# Fitting a nanobody to a bacterial stress protein

The nanobody studied here covers a helical stretch and a neighbouring strand of its target, a stress protein from Gammaproteobacteria. The helical part offers small alanine and glycine residues, a methionine, a glutamine and a negatively charged glutamate. The strand offers a phenylalanine and backbone groups available for hydrogen bonding.

Target sequence: MIKHVVLLNWKADVTPSQVEAVSAAFDALRQEIPEIVSYTFGPDAGIYRGNADYALIAEFRTEADLQAYVKHPRHQALMAEVTGPIMASFQSIQFKEGG

Starting nanobody: QLQLVESGGGLVQAGGSMRLSCAASGFTDNTVVGWHRQAPGKQRELVAKIFVEYIKYDDSVKGRFTISRDNTKNTVYLQMNSLKVEDTAVYYCAALDFSDGRLREYWGQGTQVTVSS

Modelled complex:
């Protein structure tokens, strides 16, 4: 199993409604890409200052499935239309279970 | 640094065709490239964008304009057919690049398109 973790930071003028649209888009994407084993996401809970704004945690059986997800037409559309326009930065990591 | 240079603009009669080119120092699979336009006294608006295989058009140009990408020349094209006077604007190439984990926005200097009746 491969865990794919992304921490996202939004541009300064991004509203809660825009973040809700991101969550709705990820929820729809979960239903459309069969390679996704699990897909969990949401805004930072506000418990500590200095955190990233949003997290996405996805799981794939293989590296090939992760690559198919990245290249999937619906993922491309989400990046171009939803996250890309409002995102300021991101960091990501992929790790194997037990690795 | 990504550099964008537009070309191909000019004067064209209504109903005519024109192709704009946006040459770049390099596009990657992590670059969204778009054409925007700004008519006098109006705000800049998206015309079309391309990201890998994803393409979107503004409704006002759908069916008349075609965006395409030539990876061997690092160039994105906007083929504009059935031009109307209301298409008159300065057309800008723009790129949103996220190759290094930071989103960077780049703009060309613009090319004038004038459609006469």

Residues are numbered sequentially along each chain, without an antibody numbering scheme. At the start, the binder's CDR2 loop lies against the target helix from Gln76 to Glu81, while its CDR3 loop reaches from the target's Met79 and Gly84 to the strand at Ala88 and Phe90. All structures and binding effects here are computed, and would need confirming by experiment.

## Step 1: Val52Gly, Gly101Tyr and Arg102Lys

The binder's Val52 rests on the target's Gln76, its Gly101 shares a backbone hydrogen bond with target Phe90, and its Arg102 grazes target Ala88 and Ser89. Do Val52Gly, Gly101Tyr and Arg102Lys together weaken binding?

Prediction: No, binding is expected to be stronger than at the start, and this becomes the best design so far.

Gly52 only brushes Gln76, while Tyr101 and Lys102 keep their predecessors' contacts. Elsewhere, binder Val32 now meets target Ala80, and binder Phe98 reaches target Gly84 and Met87, although binder Tyr54 loses a backbone hydrogen bond to Gln76. The loops may settle more snugly, but no single mutation can take the credit.

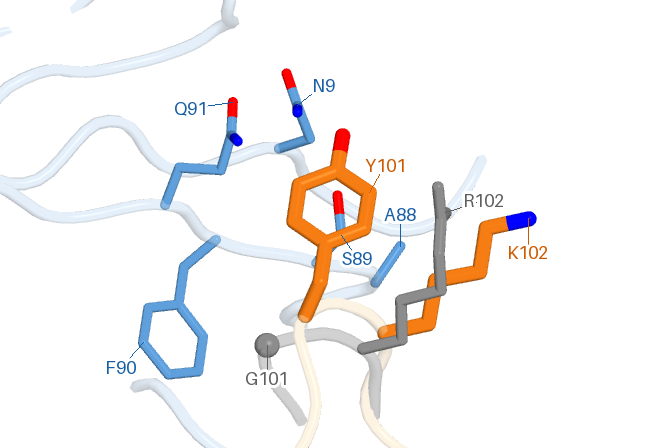
Gly101Tyr and Arg102Lys, with old side chains in gray, new ones in orange, and target residues including Ala88, Ser89 and Phe90 in blue. Throughout, dashed lines are the polar contacts of just the one model drawn; the text follows the consensus of the predictions, so the two can differ.

## Step 2: Tyr54Asp

In CDR2, Tyr54 lies across the target's Gln76, Ala77, Ala80 and Glu81, and hydrogen-bonds to that glutamate. How does Tyr54Asp affect binding?

Prediction: Computed binding is severely impaired relative to the best design so far, so Tyr54 stays.

The variant cannot be placed reliably on the target. Aspartate probably covers too little of the helix, and it would bring a negative charge close to Glu81.

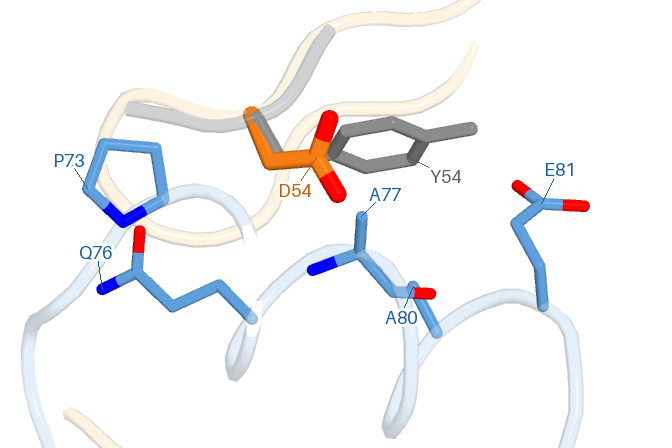
Tyr54Asp, laid onto the earlier design's pose, beside target Gln76, Ala77, Ala80 and Glu81.

## Step 3: Phe98Lys

Phe98 in CDR3 sits against the target's Met79, Gly84, Met87 and Phe90. Does the Phe98Lys variant bind more tightly or more loosely than the best design so far?

Prediction: Far more loosely in the model, and Phe98 is kept.

No dependable binding arrangement emerges. This target patch is nonpolar, so burying a charged amine there is likely to be costly.

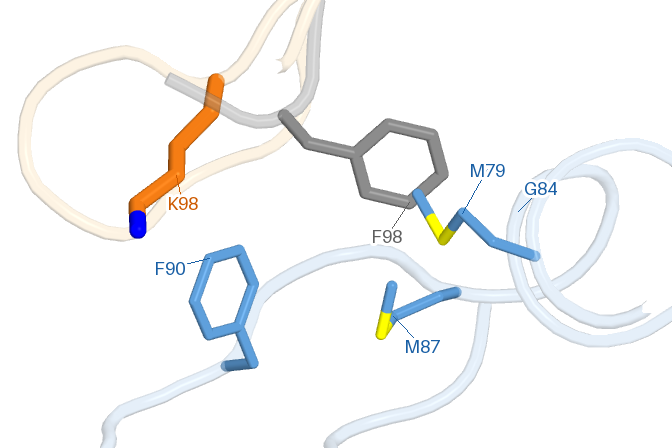
Phe98Lys with target Met79, Gly84, Met87 and Phe90.

## Step 4: Phe51His

The binder's Phe51, in CDR2, presses on target Gln76, Met79 and Ala80. Does Phe51His make a weaker binder?

Prediction: Yes, it is expected to be much weaker than the best design so far, which keeps Phe51.

The modelled complex is too uncertain to show new contacts. Histidine is also a flat ring, but it is smaller and more polar, which probably suits methionine and alanine poorly.

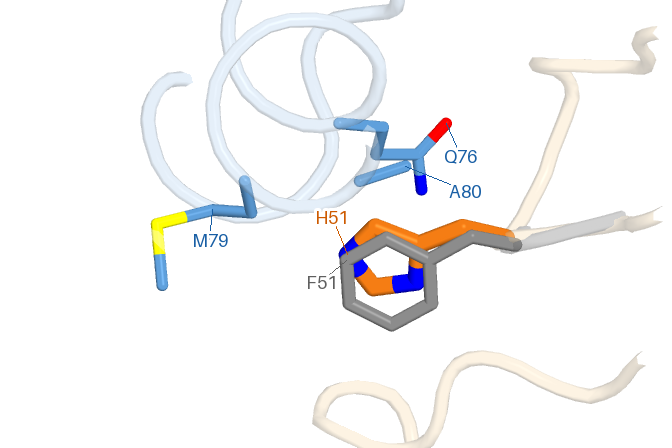
Phe51His beside target Gln76, Met79 and Ala80.

## Step 5: Tyr101Thr

Tyr101 in CDR3 holds the target's Phe90 through a hydrogen bond between their backbones. What is the binding outcome of Tyr101Thr?

Prediction: Modelled binding improves, and Thr101 joins the best design so far.

Threonine keeps the backbone bond and adds contact with target Gln91. Its side chain branches at the beta carbon, close to the backbone. That shape favours an extended chain and may help the loop lie along the target strand.

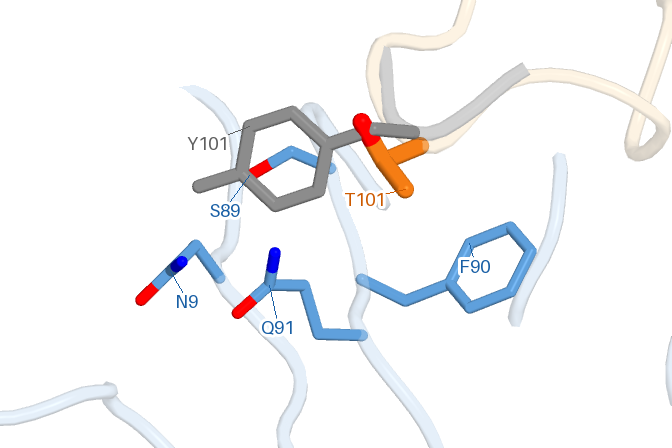
Tyr101Thr near target Ser89, Phe90 and Gln91.

## Step 6: Phe98Leu

The ring of binder Phe98 spans target Met79, Gly84, Met87 and Phe90. Does Phe98Leu tighten or loosen the hold?

Prediction: The computed hold is looser than that of the best design so far, so the mutation is dropped.

Leu98 reaches only Met79. Binder Leu103 gains contact with target Ser89, but the binder's Val32, Lys49 and Phe51 lose packing against target Ala80, Glu81 and Met79, respectively. Being nonpolar is apparently not enough here, and the broad ring may help seat the rest of the interface.

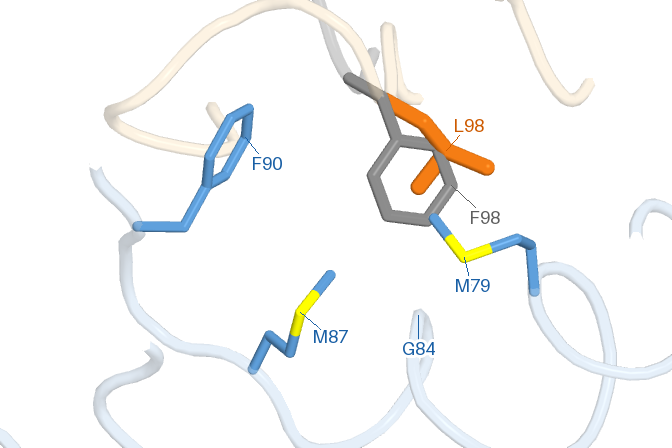
Phe98Leu among target Met79, Gly84, Met87 and Phe90.

## Step 7: Thr101Leu

Binder Thr101 bonds to the backbone of target Phe90 and leans on target Gln91. Is binding weaker with Thr101Leu?

Prediction: Yes, modelled binding is weaker, and the best design so far retains Thr101.

Leucine preserves the backbone bond but loses the Gln91 contact. It branches farther from the backbone and has no hydroxyl, so either shape or polarity could account for the difference.

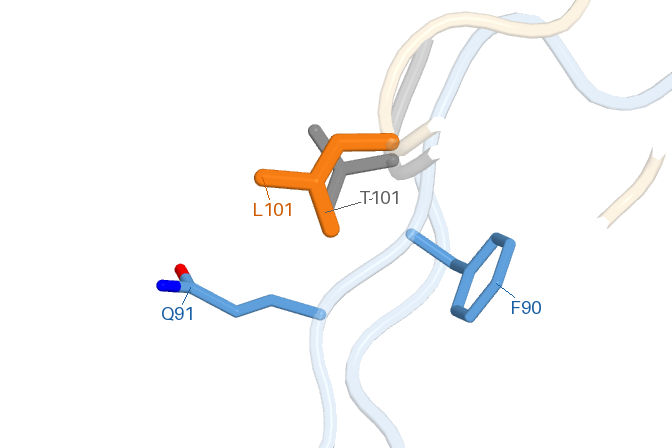
Thr101Leu next to target Phe90 and Gln91.

## Step 8: Gly52Ser

Gly52 in CDR2 makes only glancing contact with the target's Gln76. How would you characterise binding after Gly52Ser?

Prediction: Binding is expected to be impaired, so Gly52 remains in the best design so far.

Ser52 forms a hydrogen bond to Gln76, while binder Leu103 stops packing against target Ala88. A new hydrogen bond need not be a net gain: a side chain here may shift the binder enough to disturb the other loop.

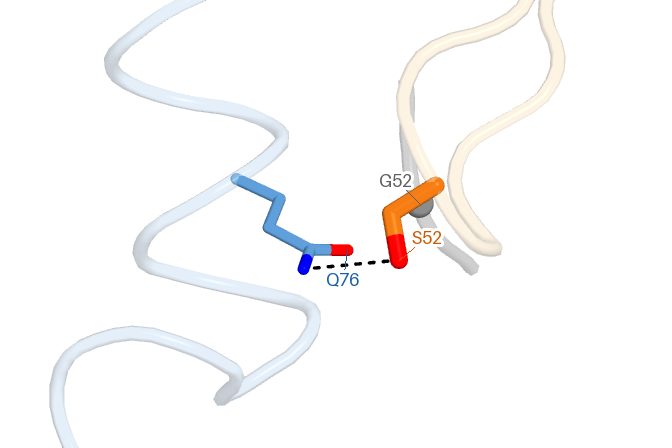
Gly52Ser beside target Gln76.

## Step 9: Phe98Thr

Binder Phe98 links the target's Met79 and Gly84 with its Met87 and Phe90. Is the Phe98Thr variant a tighter or looser binder than the best design so far?

Prediction: It is computed to be much looser, and is set aside.

Thr98 touches only Met79, and binder Val32 leaves target Ala80. Binder Leu103 picks up target Ser89 but loses its backbone hydrogen bond to target Ala88. Smaller and more polar than leucine, threonine probably fills this patch even less well.

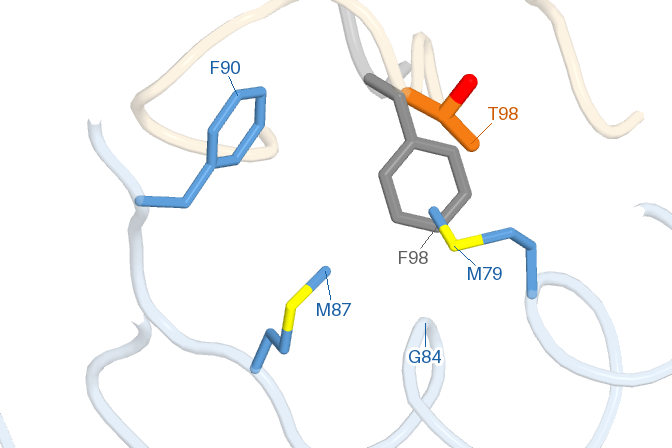
Phe98Thr with target Met79, Gly84, Met87 and Phe90.

## Step 10: Tyr54Phe

Binder Tyr54 covers target Gln76, Ala77, Ala80 and Glu81, with a hydrogen bond to the last. Does Tyr54Phe, which removes the hydroxyl, weaken binding?

Prediction: No, modelled binding is about equivalent. The best design so far keeps Tyr54.

Phe54 covers the same residues without the hydrogen bond. Together with the aspartate result, this suggests that the ring supplies most of this position's value.

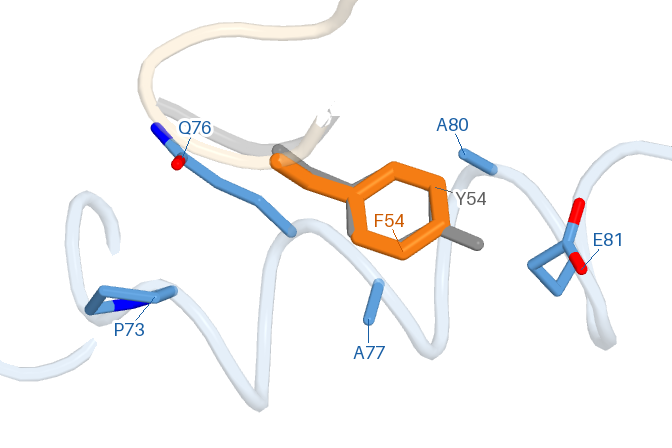
Tyr54Phe against target Gln76, Ala77, Ala80 and Glu81.

## Step 11: Leu103Val

Leu103 in CDR3 nestles against target Met87, Ala88 and Phe90, and its backbone hydrogen-bonds to that of Ala88. What does Leu103Val do to binding?

Prediction: Computed binding improves, and Val103 is carried into the best design so far.

Valine makes the same contacts, so these do not explain the gain. One possibility is that its beta-branched shape steadies an extended backbone beside the target strand.

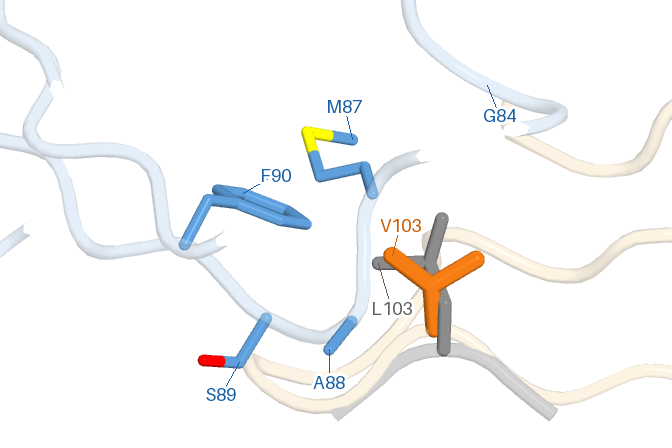
Leu103Val alongside target Met87, Ala88 and Phe90.

## Step 12: Phe51His, Tyr54Arg and Thr101Ala

The binder's Phe51 and Tyr54 cover the target helix between Gln76 and Glu81, while its Thr101 meets target Phe90 and Gln91. Do Phe51His, Tyr54Arg and Thr101Ala give tighter or looser binding?

Prediction: Far looser binding is expected, and the best design so far is unchanged.

The binder's placement becomes uncertain. Phe51His was very damaging alone and may be sufficient cause, so the effects of the other mutations cannot be separated.

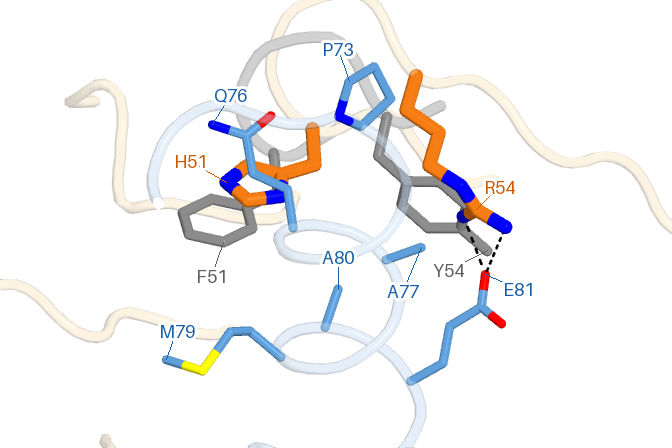
Tyr54Arg and Phe51His near target Gln76, Met79, Ala80 and Glu81.

## Step 13: Lys49Ser

Lys49 in CDR2 lies against target Glu81, forms a salt bridge with it, and hydrogen-bonds to the backbone of target Ala80. Is the Lys49Ser variant a weaker binder?

Prediction: Yes, it is modelled as weaker than the best design so far, so Lys49 stays.

Ser49 makes no lasting contact with the target. It lacks the charge to pair with Glu81 and is probably too short to reach Ala80.

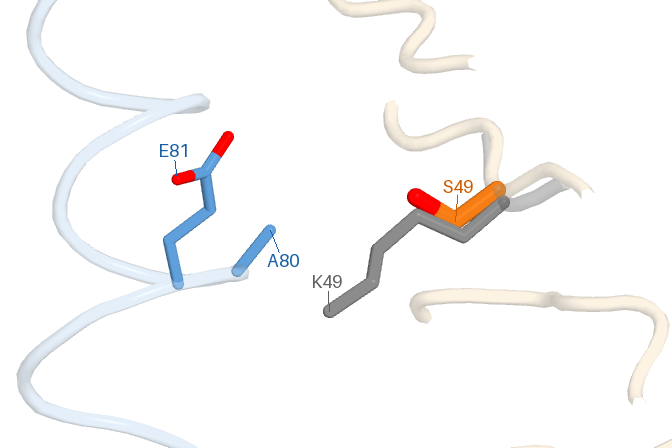
Lys49Ser with target Ala80 and Glu81.

## Step 14: Val103Pro

Binder Val103 touches target Met87, Ala88 and Phe90, and pairs with the backbone of Ala88. How does binding respond to Val103Pro?

Prediction: Computed binding is impaired, and the best design so far keeps Val103.

Pro103 contacts only Met87, and binder Phe98 loses touch with Phe90. Proline has no backbone NH to donate and restricts the chain's shape, which plausibly explains the lost hydrogen bond to Ala88.

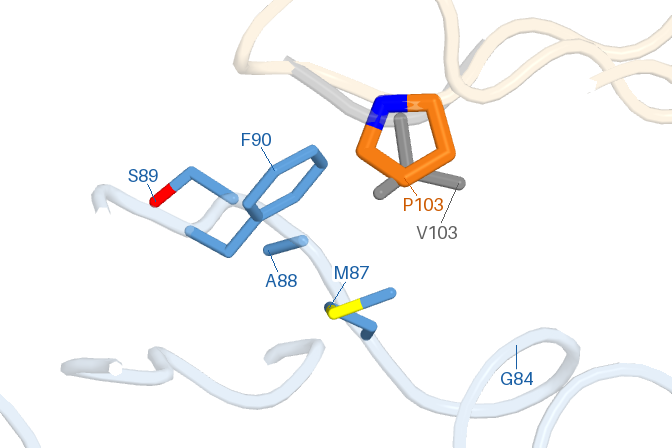
Val103Pro beside target Met87, Ala88 and Phe90.

## Step 15: Tyr54Asp, Lys56His and Phe98Val

The binder's Tyr54 lies on the target helix, its Lys56 touches target Glu81, and its Phe98 covers the patch around target Met79 and Met87. Do Tyr54Asp, Lys56His and Phe98Val tighten or loosen binding?

Prediction: They greatly loosen modelled binding compared with the best design so far, and none is kept.

No trustworthy complex results. Earlier steps suggest that losing either ring could explain this, leaving the effect of Lys56His unknown.

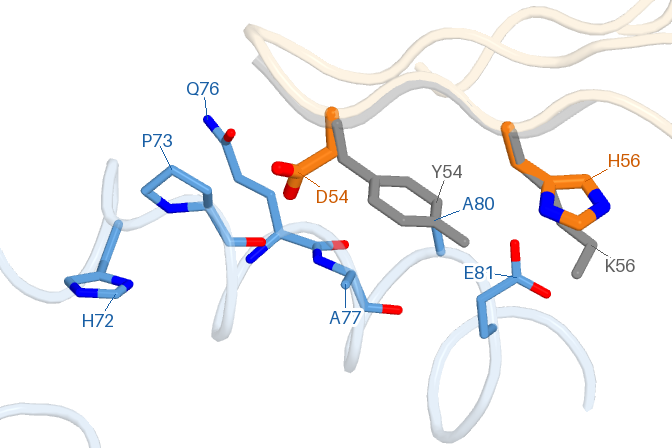
Tyr54Asp and Lys56His, overlaid on the earlier design's pose, near target Gln76, Ala77, Ala80 and Glu81.

## Step 16: Val32Phe, Tyr54Ile and Thr101Ile

Val32 in CDR1 touches target Ala80, binder Tyr54 covers that residue and its helical neighbours, and binder Thr101 meets target Phe90 and Gln91. Do Val32Phe, Tyr54Ile and Thr101Ile make the binder weaker?

Prediction: Yes, it is computed to be far weaker, so the best design so far stands.

The model finds no convincing fit. Phe32 might crowd Ala80, and Ile54 lacks a flat face to lay on the helix, but neither mutation is tested alone.

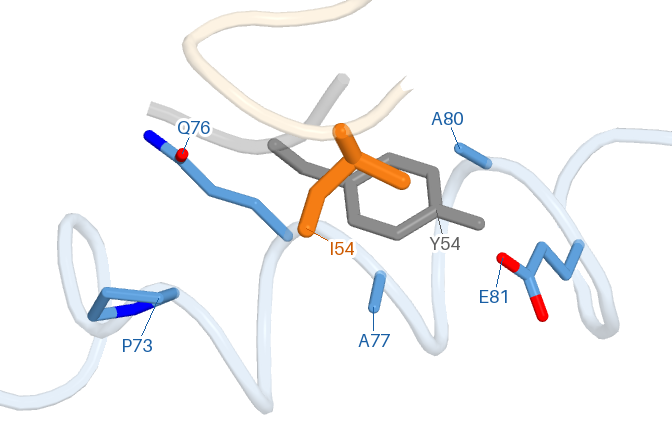
Tyr54Ile with target Gln76, Ala77, Ala80 and Glu81.

## Step 17: Glu53Asp, Tyr54Leu and Thr101Leu

The backbone of Glu53 in CDR2 hydrogen-bonds to target Gln76. Binder Tyr54 rests on the same helix, and binder Thr101 on target Phe90 and Gln91. What is the outcome of Glu53Asp, Tyr54Leu and Thr101Leu?

Prediction: Binding is expected to be greatly impaired relative to the best design so far, and the mutations are discarded.

The complex is too poorly defined to read contacts from. Thr101Leu was already unfavourable alone, and losing the ring at position 54 probably adds to the cost. The role of Glu53Asp is unresolved.

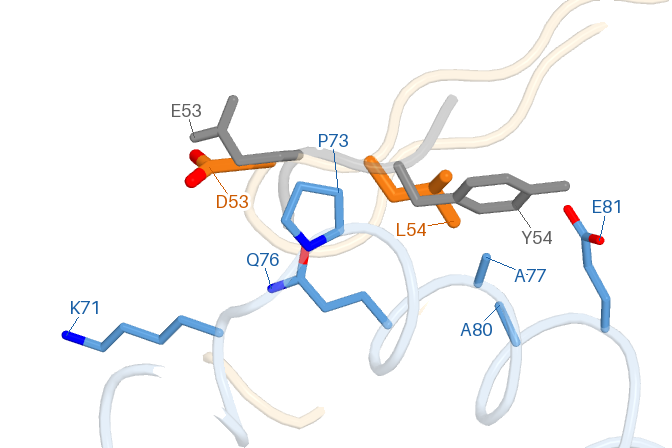
Tyr54Leu and Glu53Asp near target Pro73, Gln76, Ala77, Ala80 and Glu81.

## The best design and what this target wants

The best design overall comes from step 11 and is predicted to bind far better than the start. It differs from the starting nanobody by Val52Gly, Gly101Thr, Arg102Lys and Leu103Val.

Final nanobody: QLQLVESGGGLVQAGGSMRLSCAASGFTDNTVVGWHRQAPGKQRELVAKIFGEYIKYDDSVKGRFTISRDNTKNTVYLQMNSLKVEDTAVYYCAALDFSDTKVREYWGQGTQVTVSS

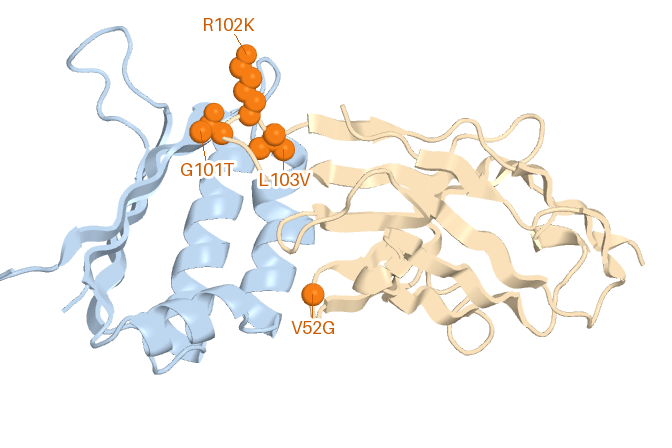
The whole final complex, with the target in pale blue, the binder in pale orange, and side chains that differ from the start as orange spheres.

The predictions favour aromatic rings at the centre of the binder's interface: Phe98 on the patch formed by target Met79, Gly84, Met87 and Phe90, and Phe51 with either tyrosine or phenylalanine at position 54 on the helix. Nearby, they favour the long, positive Lys49 opposite target Glu81, and glycine over serine at binder position 52.

Along the target strand, they favour compact, beta-branched Thr101 and Val103, with backbone hydrogen bonds to target Phe90 and Ala88. The binder changes they disfavour are smaller or charged replacements for the rings, a short neutral side chain at 49, leucine at 101 and proline at 103.